# Mutating a nanobody against FliW

The target is the flagellar assembly factor FliW from Bacilli.

Target sequence: MKLRTKHLGEVEVEESAIYTFEQGLPAFEEETSFVLLPFSSDDTFWMLQSMRTPKLALVIADPFVFFPDYRVELTDVVIEQLAIEKEEDVAIFSVLTLQEPFTNTTANLQAPIVLNAAEKKGKQMVGTDTAFKTKHPLFPRDQKQAATEAKGGSSC

Starting nanobody: QVQLQESGGGLVQPGSSLRLSCAASGFTFDEYFMHWVRQAPGKGPEWVSIIADDSDIINYATSVKGRFSISRDNPSKTLYLQMNSLRPEDSAVYYCARDTYPWTPLYFLDLDFQYRGQGTQVTVSS

Backbone model:
Amino acid sequence: MKLRTKHLGEVEVEESAIYTFEQGLPAFEEETSFVLLPFSSDDTFWMLQSMRTPKLALVIADPFVFFPDYRVELTDVVIEQLAIEKEEDVAIFSVLTLQEPFTNTTANLQAPIVLNAAEKKGKQMVGTDTAFKTKHPLFPRDQKQAATEAKGGSSC
Amino acid sequence: QVQLQESGGGLVQPGSSLRLSCAASGFTFDEYFMHWVRQAPGKGPEWVSIIADDSDIINYATSVKGRFSISRDNPSKTLYLQMNSLRPEDSAVYYCARDTYPWTPLYFLDLDFQYRGQGTQVTVSS
Repeated sequence: MKLRTKHLGEVEVEESAIYTFEQGLPAFEEETSFVLLPFSSDDTFWMLQSMRTPKLALVIADPFVFFPDYRVELTDVVIEQLAIEKEEDVAIFSVLTLQEPFTNTTANLQAPIVLNAAEKKGKQMVGTDTAFKTKHPLFPRDQKQAATEAKGGSSC
Repeated sequence: QVQLQESGGGLVQPGSSLRLSCAASGFTFDEYFMHWVRQAPGKGPEWVSIIADDSDIINYATSVKGRFSISRDNPSKTLYLQMNSLRPEDSAVYYCARDTYPWTPLYFLDLDFQYRGQGTQVTVSS
């Protein structure tokens, strides 16, 4: 089927990429249908695009690529709401806060997007570990600074 | 450079109404989602409301839904918050804030918006 989007124009979507968010998202509770679209060529970044509202989309990423110590414990309520039967059907994403320059972009590790790929259900949940906040840099300052200094030569 | 200036706060009695305004400059106002956020003394920031660039998407925090109304006037580059049936718990500094990107609203916030004004004080006391 075809879908109008504000940023990507008209795109062809597969029904298998459509997820039902029965409670919507926080602040957007009336938005119950989203499609998962590739946002980068290497599957690192994705867009969660509203099926109803062309200008409503979230940029999301696999948090385990960027934060190896990240962990999510699903509550019994979330498991029931998403009808999760197998761990392998679960996909976890972090919502990004895009910044300029992109290297300042942060990830929300406190409230991941949880998908059940088998039942095509999704939810944003709030994790229980207080170590994970809403604003974690994707690119740590030391890593960004070292890369900038190496690329730019010596002169700062 | 992005500039936002809030006004319209004051001291009022419970049940009163106030209308806050936010004058915007230094960016293409009609391309961005806008927010209201508030912060009471000794508390963390609380998201209040969001409005899309052409006002076709509007949402509120549960604590204010049905009492507050967000609006914008794009020709005058002004954002508004009509606050009705004010309660003592609505007392806070209110900030208007610009979203980071026109089509991907800042979500489940880091409520320390990069682009916000200095705020306007609202005090509701008996």

All structures and changes in binding described here are computational predictions, with no measurement to confirm them.

## Step 1: D53L

Problem: D53, in the nanobody's CDR2 loop, forms salt bridges with FliW's K6 and K55. What happens when it becomes leucine?

Solution: Predicted affinity falls, and the starting design remains the parent. The mutant cannot be placed on FliW reliably, but the loss of a negative charge beside two lysines is a likely cause.

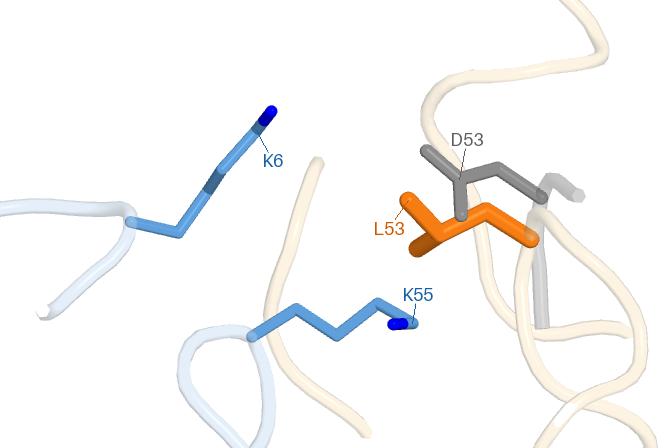
D53L near FliW's K6 and K55, with the old side chain gray, the new one orange and target residues blue. These views use one predicted model apiece and draw its polar contacts as dashes; only those that persist from model to model count as bonds in the text.

## Step 2: F108M

Problem: In the CDR3 loop, F108 rests against the target's P26. How does a flexible methionine compare?

Solution: Computed binding is about the same, so F108 stays. Methionine touches FliW's P26 and A27, while the nanobody's W103 loses contact with target M47. Either hydrophobic side chain seems adequate here.

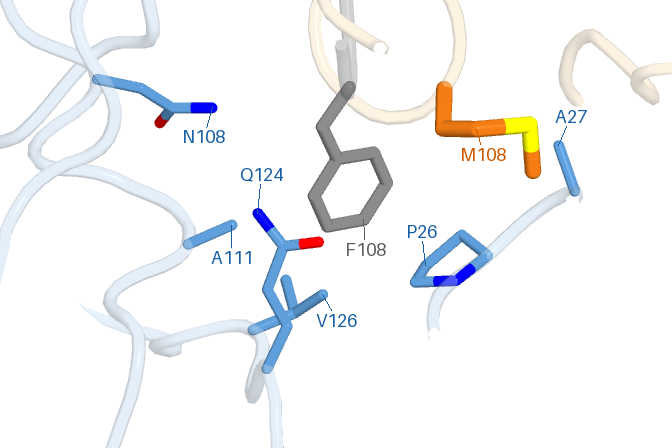
F108M with target residues including P26 and A27.

## Step 3: A52F

Problem: A52 in CDR2 only grazes FliW's K55. What does a much larger phenylalanine do?

Solution: The mutation is expected to enhance affinity and is carried forward. F52 lies against target F28 and K55, probably filling space beside the aromatic ring and the lysine's hydrocarbon stem. This apparently outweighs the contacts that nanobody residues I57, Y101 and W103 give up.

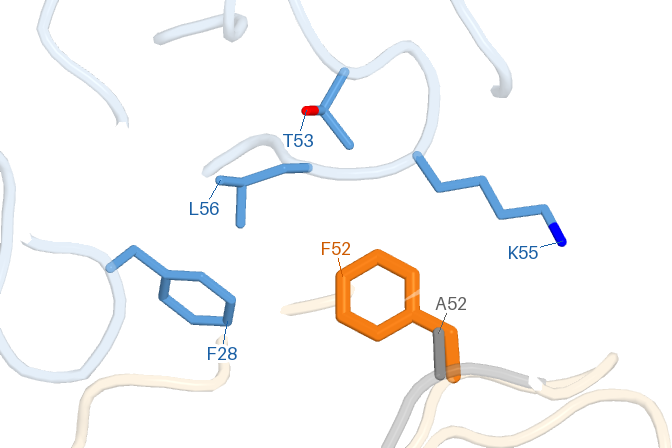
A52F with target residues F28, T53, K55 and L56.

## Step 4: Y101F

Problem: In the new parent, CDR3's Y101 touches and hydrogen-bonds to FliW's H7. Does removing its hydroxyl matter?

Solution: Predicted affinity holds roughly steady, and the parent keeps Y101. The nanobody shifts, putting F101 against target L98, Q99 and E100. This packing may make up for the lost hydrogen bond.

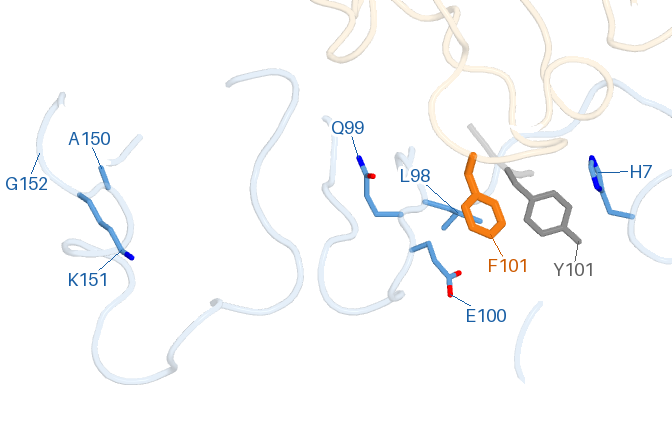
Y101F with target residues including H7, L98, Q99 and E100.

## Step 5: Y107F

Problem: Y107 in CDR3 has no consistent contact with FliW in this parent. What if this tyrosine becomes phenylalanine?

Solution: The calculation has no clear preference, so the parent stands. F107 meets target L25 and L58, and the loop gains other contacts, including a salt bridge from its D110 to FliW's K135. Why these additions make so little difference is unclear.

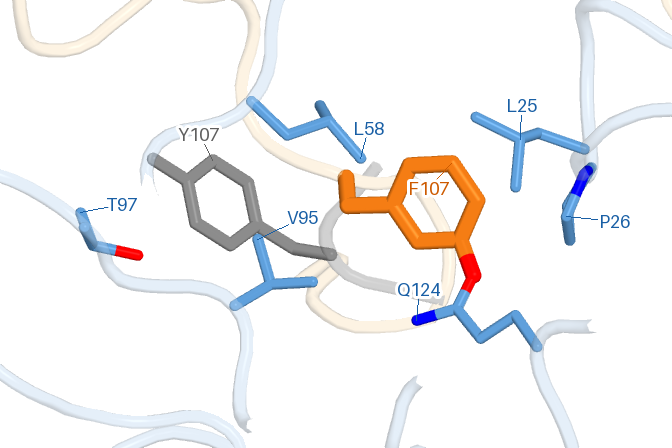
Y107F with target residues including L25 and L58.

## Step 6: L106D

Problem: Its CDR3 neighbor L106 also lacks a stable partner on FliW. How does a charged aspartate fare there?

Solution: Computed binding goes up sharply, making this the new parent. D106 itself only brushes target T97, but the nanobody repositions. Its W103 gains a backbone hydrogen bond to FliW's H7, and its T104 also hydrogen-bonds to that histidine. In CDR2, D53 loses its salt bridge to target K6, and D56 its packing against target K55. The benefit may come from how the loop settles, more than from any contact of the aspartate.

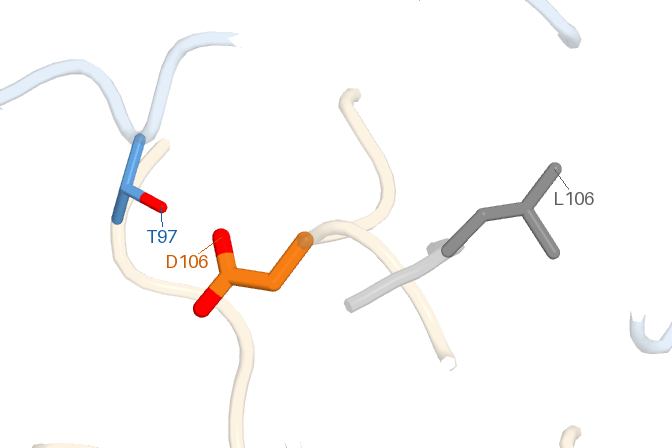
L106D near target T97, with the old binder overlaid on the new pose.

## Step 7: F52Y

Problem: CDR2's F52 sits against FliW's F28 and K55. What does adding a hydroxyl to its ring do?

Solution: The mutant is a far poorer predicted binder, and F52 is retained. Y52 still touches target F28 and hydrogen-bonds to target E31, but the pose moves and the nanobody's D54 and D56 both lose their salt bridges to K55. Accommodating the hydroxyl seems to cost more than the new bond returns.

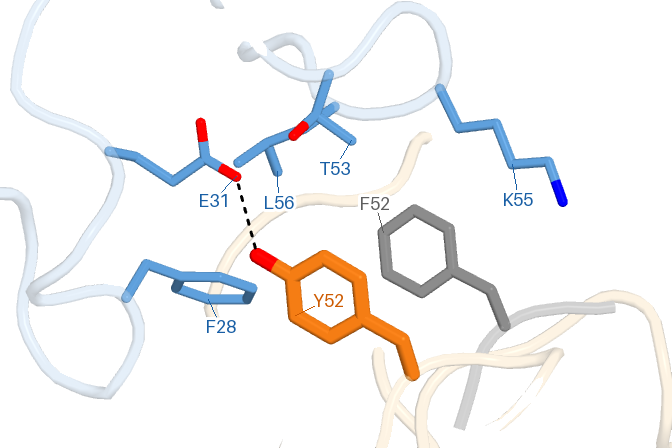
F52Y with target residues including F28, E31 and K55.

## Step 8: Y107D

Problem: In the parent's current pose, Y107 contacts FliW's V95, N108, A111 and Q124, with a hydrogen bond to Q124. What follows from swapping it for aspartate?

Solution: Predicted affinity rises, and D107 joins the parent. It loses target A111 but still touches V95 and N108, and it hydrogen-bonds to both N108 and Q124. A short hydrogen-bond acceptor plausibly suits these polar residues in this pose.

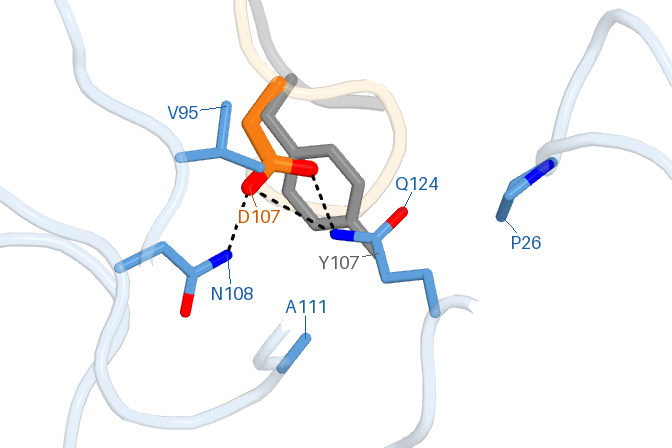
Y107D with target residues including V95, N108 and Q124.

## Step 9: T104L and D107Y

Problem: In CDR3, T104 hydrogen-bonds to FliW's H7, and D107 to FliW's N108 and Q124. What if the first becomes leucine while the second returns to tyrosine?

Solution: The pair is favored by the calculation, and both mutations are kept. L104 nestles against target H7, A57 and L98, and Y107 takes a new place on target P26 and A27. The nanobody's F108 leaves those two residues for FliW's L58 and V95, while its P105 reaches FliW's F28. Broader hydrophobic packing probably explains the gain, though neither mutation can be credited alone.

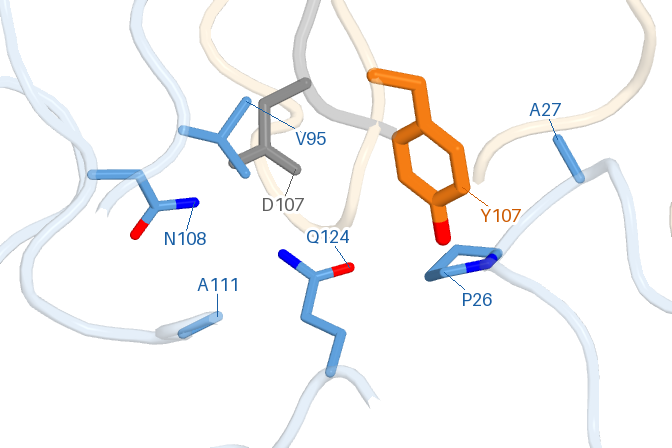
D107Y with target residues including P26, A27, N108 and Q124.

## Step 10: L104Q

Problem: The parent's L104 now touches FliW's H7, A57 and L98. How does polar glutamine compare?

Solution: It is expected to reduce affinity, so leucine stays. Q104 hydrogen-bonds to target H7 and still touches L98, but loses A57. This partly hydrophobic patch appears to reward nonpolar packing over an added hydrogen bond.

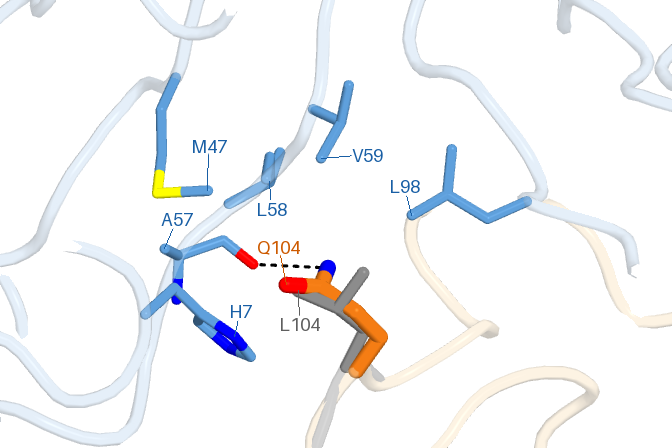
L104Q with target residues including H7, A57 and L98.

## Step 11: Y115N

Problem: Y115, at the end of CDR3, makes no lasting contact with FliW. Does asparagine change anything?

Solution: Computed binding goes down, and the mutation is dropped. N115 has no steady partner either, but the nanobody's P105 loses contact with target F28. The tyrosine may support the loop's shape, although the contacts do not establish this.

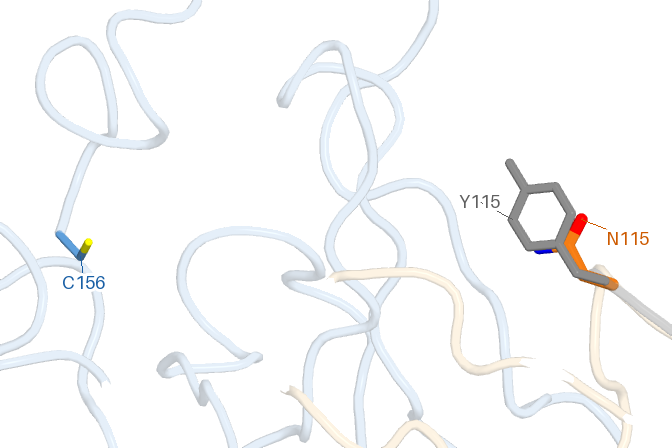
Y115N with target residue C156.

## Step 12: T100N

Problem: T100, early in CDR3, leans on FliW's T97. What does asparagine do here?

Solution: Predicted affinity is essentially unchanged, and the parent keeps T100. N100 still touches target T97 and adds hydrogen bonds to FliW's Q99 and L98 backbone. These may only repay the cost of taking polar groups out of water.

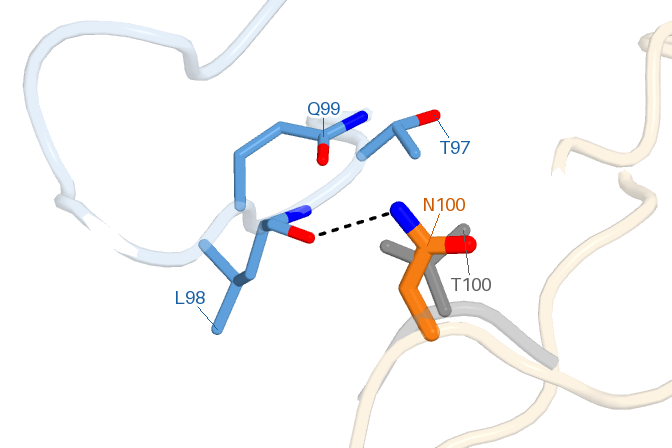
T100N with target residues T97, L98 and Q99.

## Step 13: F52A and Q114E

Problem: CDR2's F52 contacts target F28 and K55, and CDR3's Q114 hydrogen-bonds to target Q99. What happens with alanine and glutamate in their places?

Solution: The combination is strongly disfavored by the calculation, and neither mutation is kept. E114 preserves the hydrogen bond, but A52 makes no steady contact, and the nanobody's Y107 and F108 rearrange their contacts. Losing the ring at 52 probably contributes, given step 3, but the new charge could matter too.

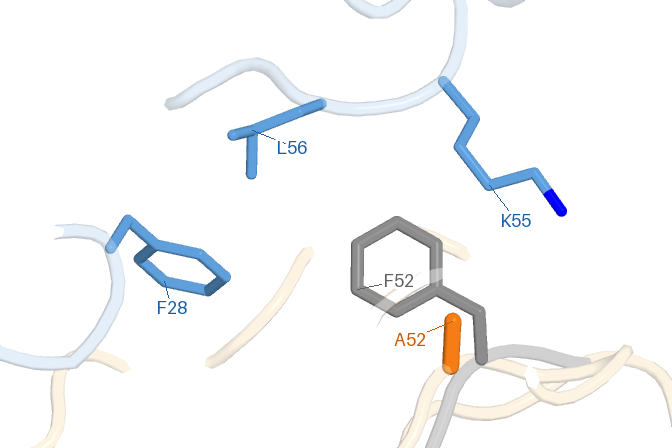
F52A with target residues F28, K55 and L56.

## Step 14: D110E

Problem: D110 in CDR3 hydrogen-bonds to FliW's T134 and forms a salt bridge with its K135. How does the same charge do on a longer side chain?

Solution: E110 gives a poorer predicted binder, so D110 remains. Glutamate touches target Q110 and T134 but makes neither polar interaction, and packing changes elsewhere in the loop. The extra methylene likely moves the carboxylate out of position.

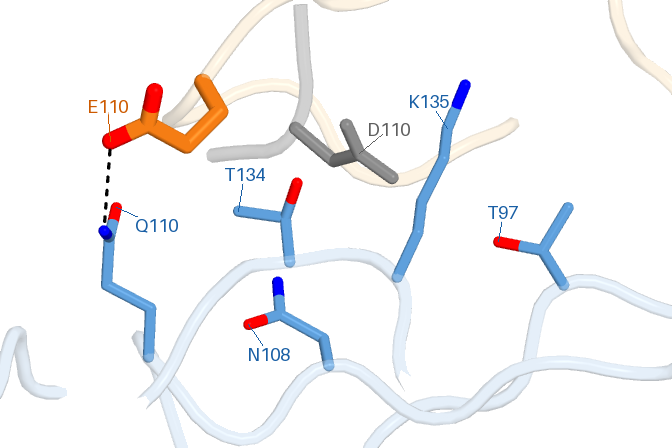
D110E with target residues including Q110, T134 and K135.

## Step 15: D56N and D112L

Problem: CDR2's D56 forms a salt bridge with target K55, while CDR3's D112 touches target K135 and makes a backbone hydrogen bond to it. What if they become asparagine and leucine?

Solution: Predicted affinity falls steeply, and the parent is unchanged. Neither new residue holds a contact, the pose shifts, and the nanobody's F108 leaves target L25, F28 and L58. Removing negative charge near two lysines is a plausible cause, but each mutation's share is unknown.

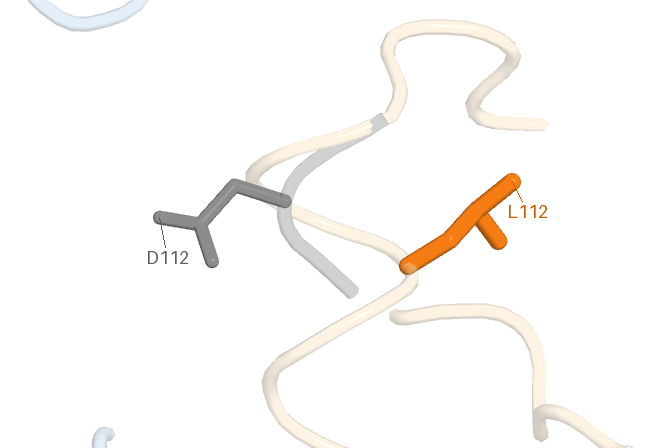
D112L with the old binder overlaid on the new pose and no target residue near enough to draw.

## Step 16: Y101E

Problem: In this parent, CDR3's Y101 lies against FliW's L98. What does replacing the ring with glutamate do?

Solution: Computed binding goes down by a wide margin, and Y101 stays. E101 still touches target L98, but the nanobody's P105 loses target F28, and its F108 loses target V95 and a backbone hydrogen bond to target N108. Since phenylalanine is tolerated in step 4, an aromatic ring may support the loop's packing in a way that a carboxylate cannot.

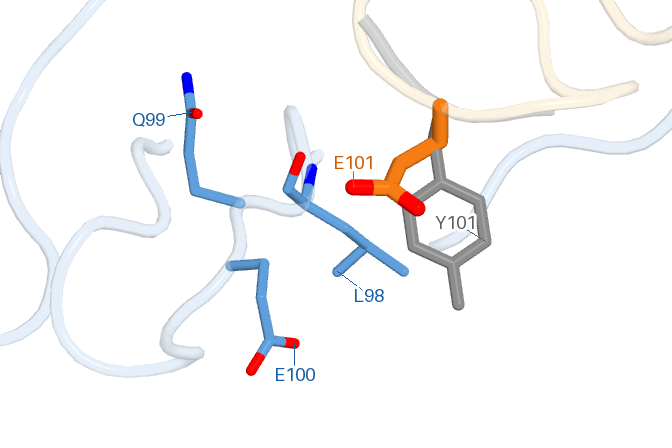
Y101E with target residues L98, Q99 and E100.

## The resulting design: A52F, T104L and L106D

The best design comes from step 9. It is a far better predicted binder than the starting nanobody, and its interface is modelled with confidence. It carries A52F, T104L and L106D, with position 107 back at tyrosine.

Final sequence: QVQLQESGGGLVQPGSSLRLSCAASGFTFDEYFMHWVRQAPGKGPEWVSIIFDDSDIINYATSVKGRFSISRDNPSKTLYLQMNSLRPEDSAVYYCARDTYPWLPDYFLDLDFQYRGQGTQVTVSS

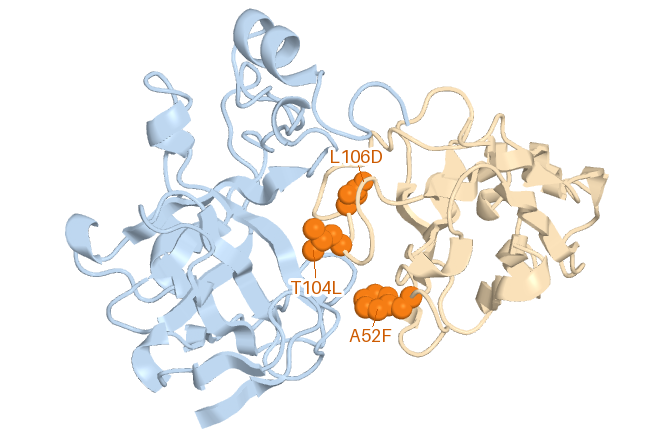
The final complex, with FliW pale blue, the nanobody pale orange and side chains that differ from the start as orange spheres.

## What FliW wants from a binder

In CDR2, the predictions favor phenylalanine at 52 against FliW's F28 and K55, with the nanobody's D53, D54 and D56 gathered around that lysine. In CDR3, they favor a short acidic side chain at 110 for target T134 and K135, with D112 alongside.

Much of the remaining modelled interface is hydrophobic. The favored design has an aromatic ring at 101 on target L98, leucine at 104 against target H7, A57 and L98, and F108 on target L25, F28, L58 and V95. Aspartate is preferred to leucine at 106 despite making little contact, while the best choice at 107 appears to depend on the surrounding loop.

The calculations argue against tyrosine at 52, glutamate at 101 or 110, glutamine at 104, asparagine at 115, and stripping away the acids that face FliW's lysines. An extra hydrogen bond is no guarantee of higher predicted affinity, especially when it displaces packing or a salt bridge.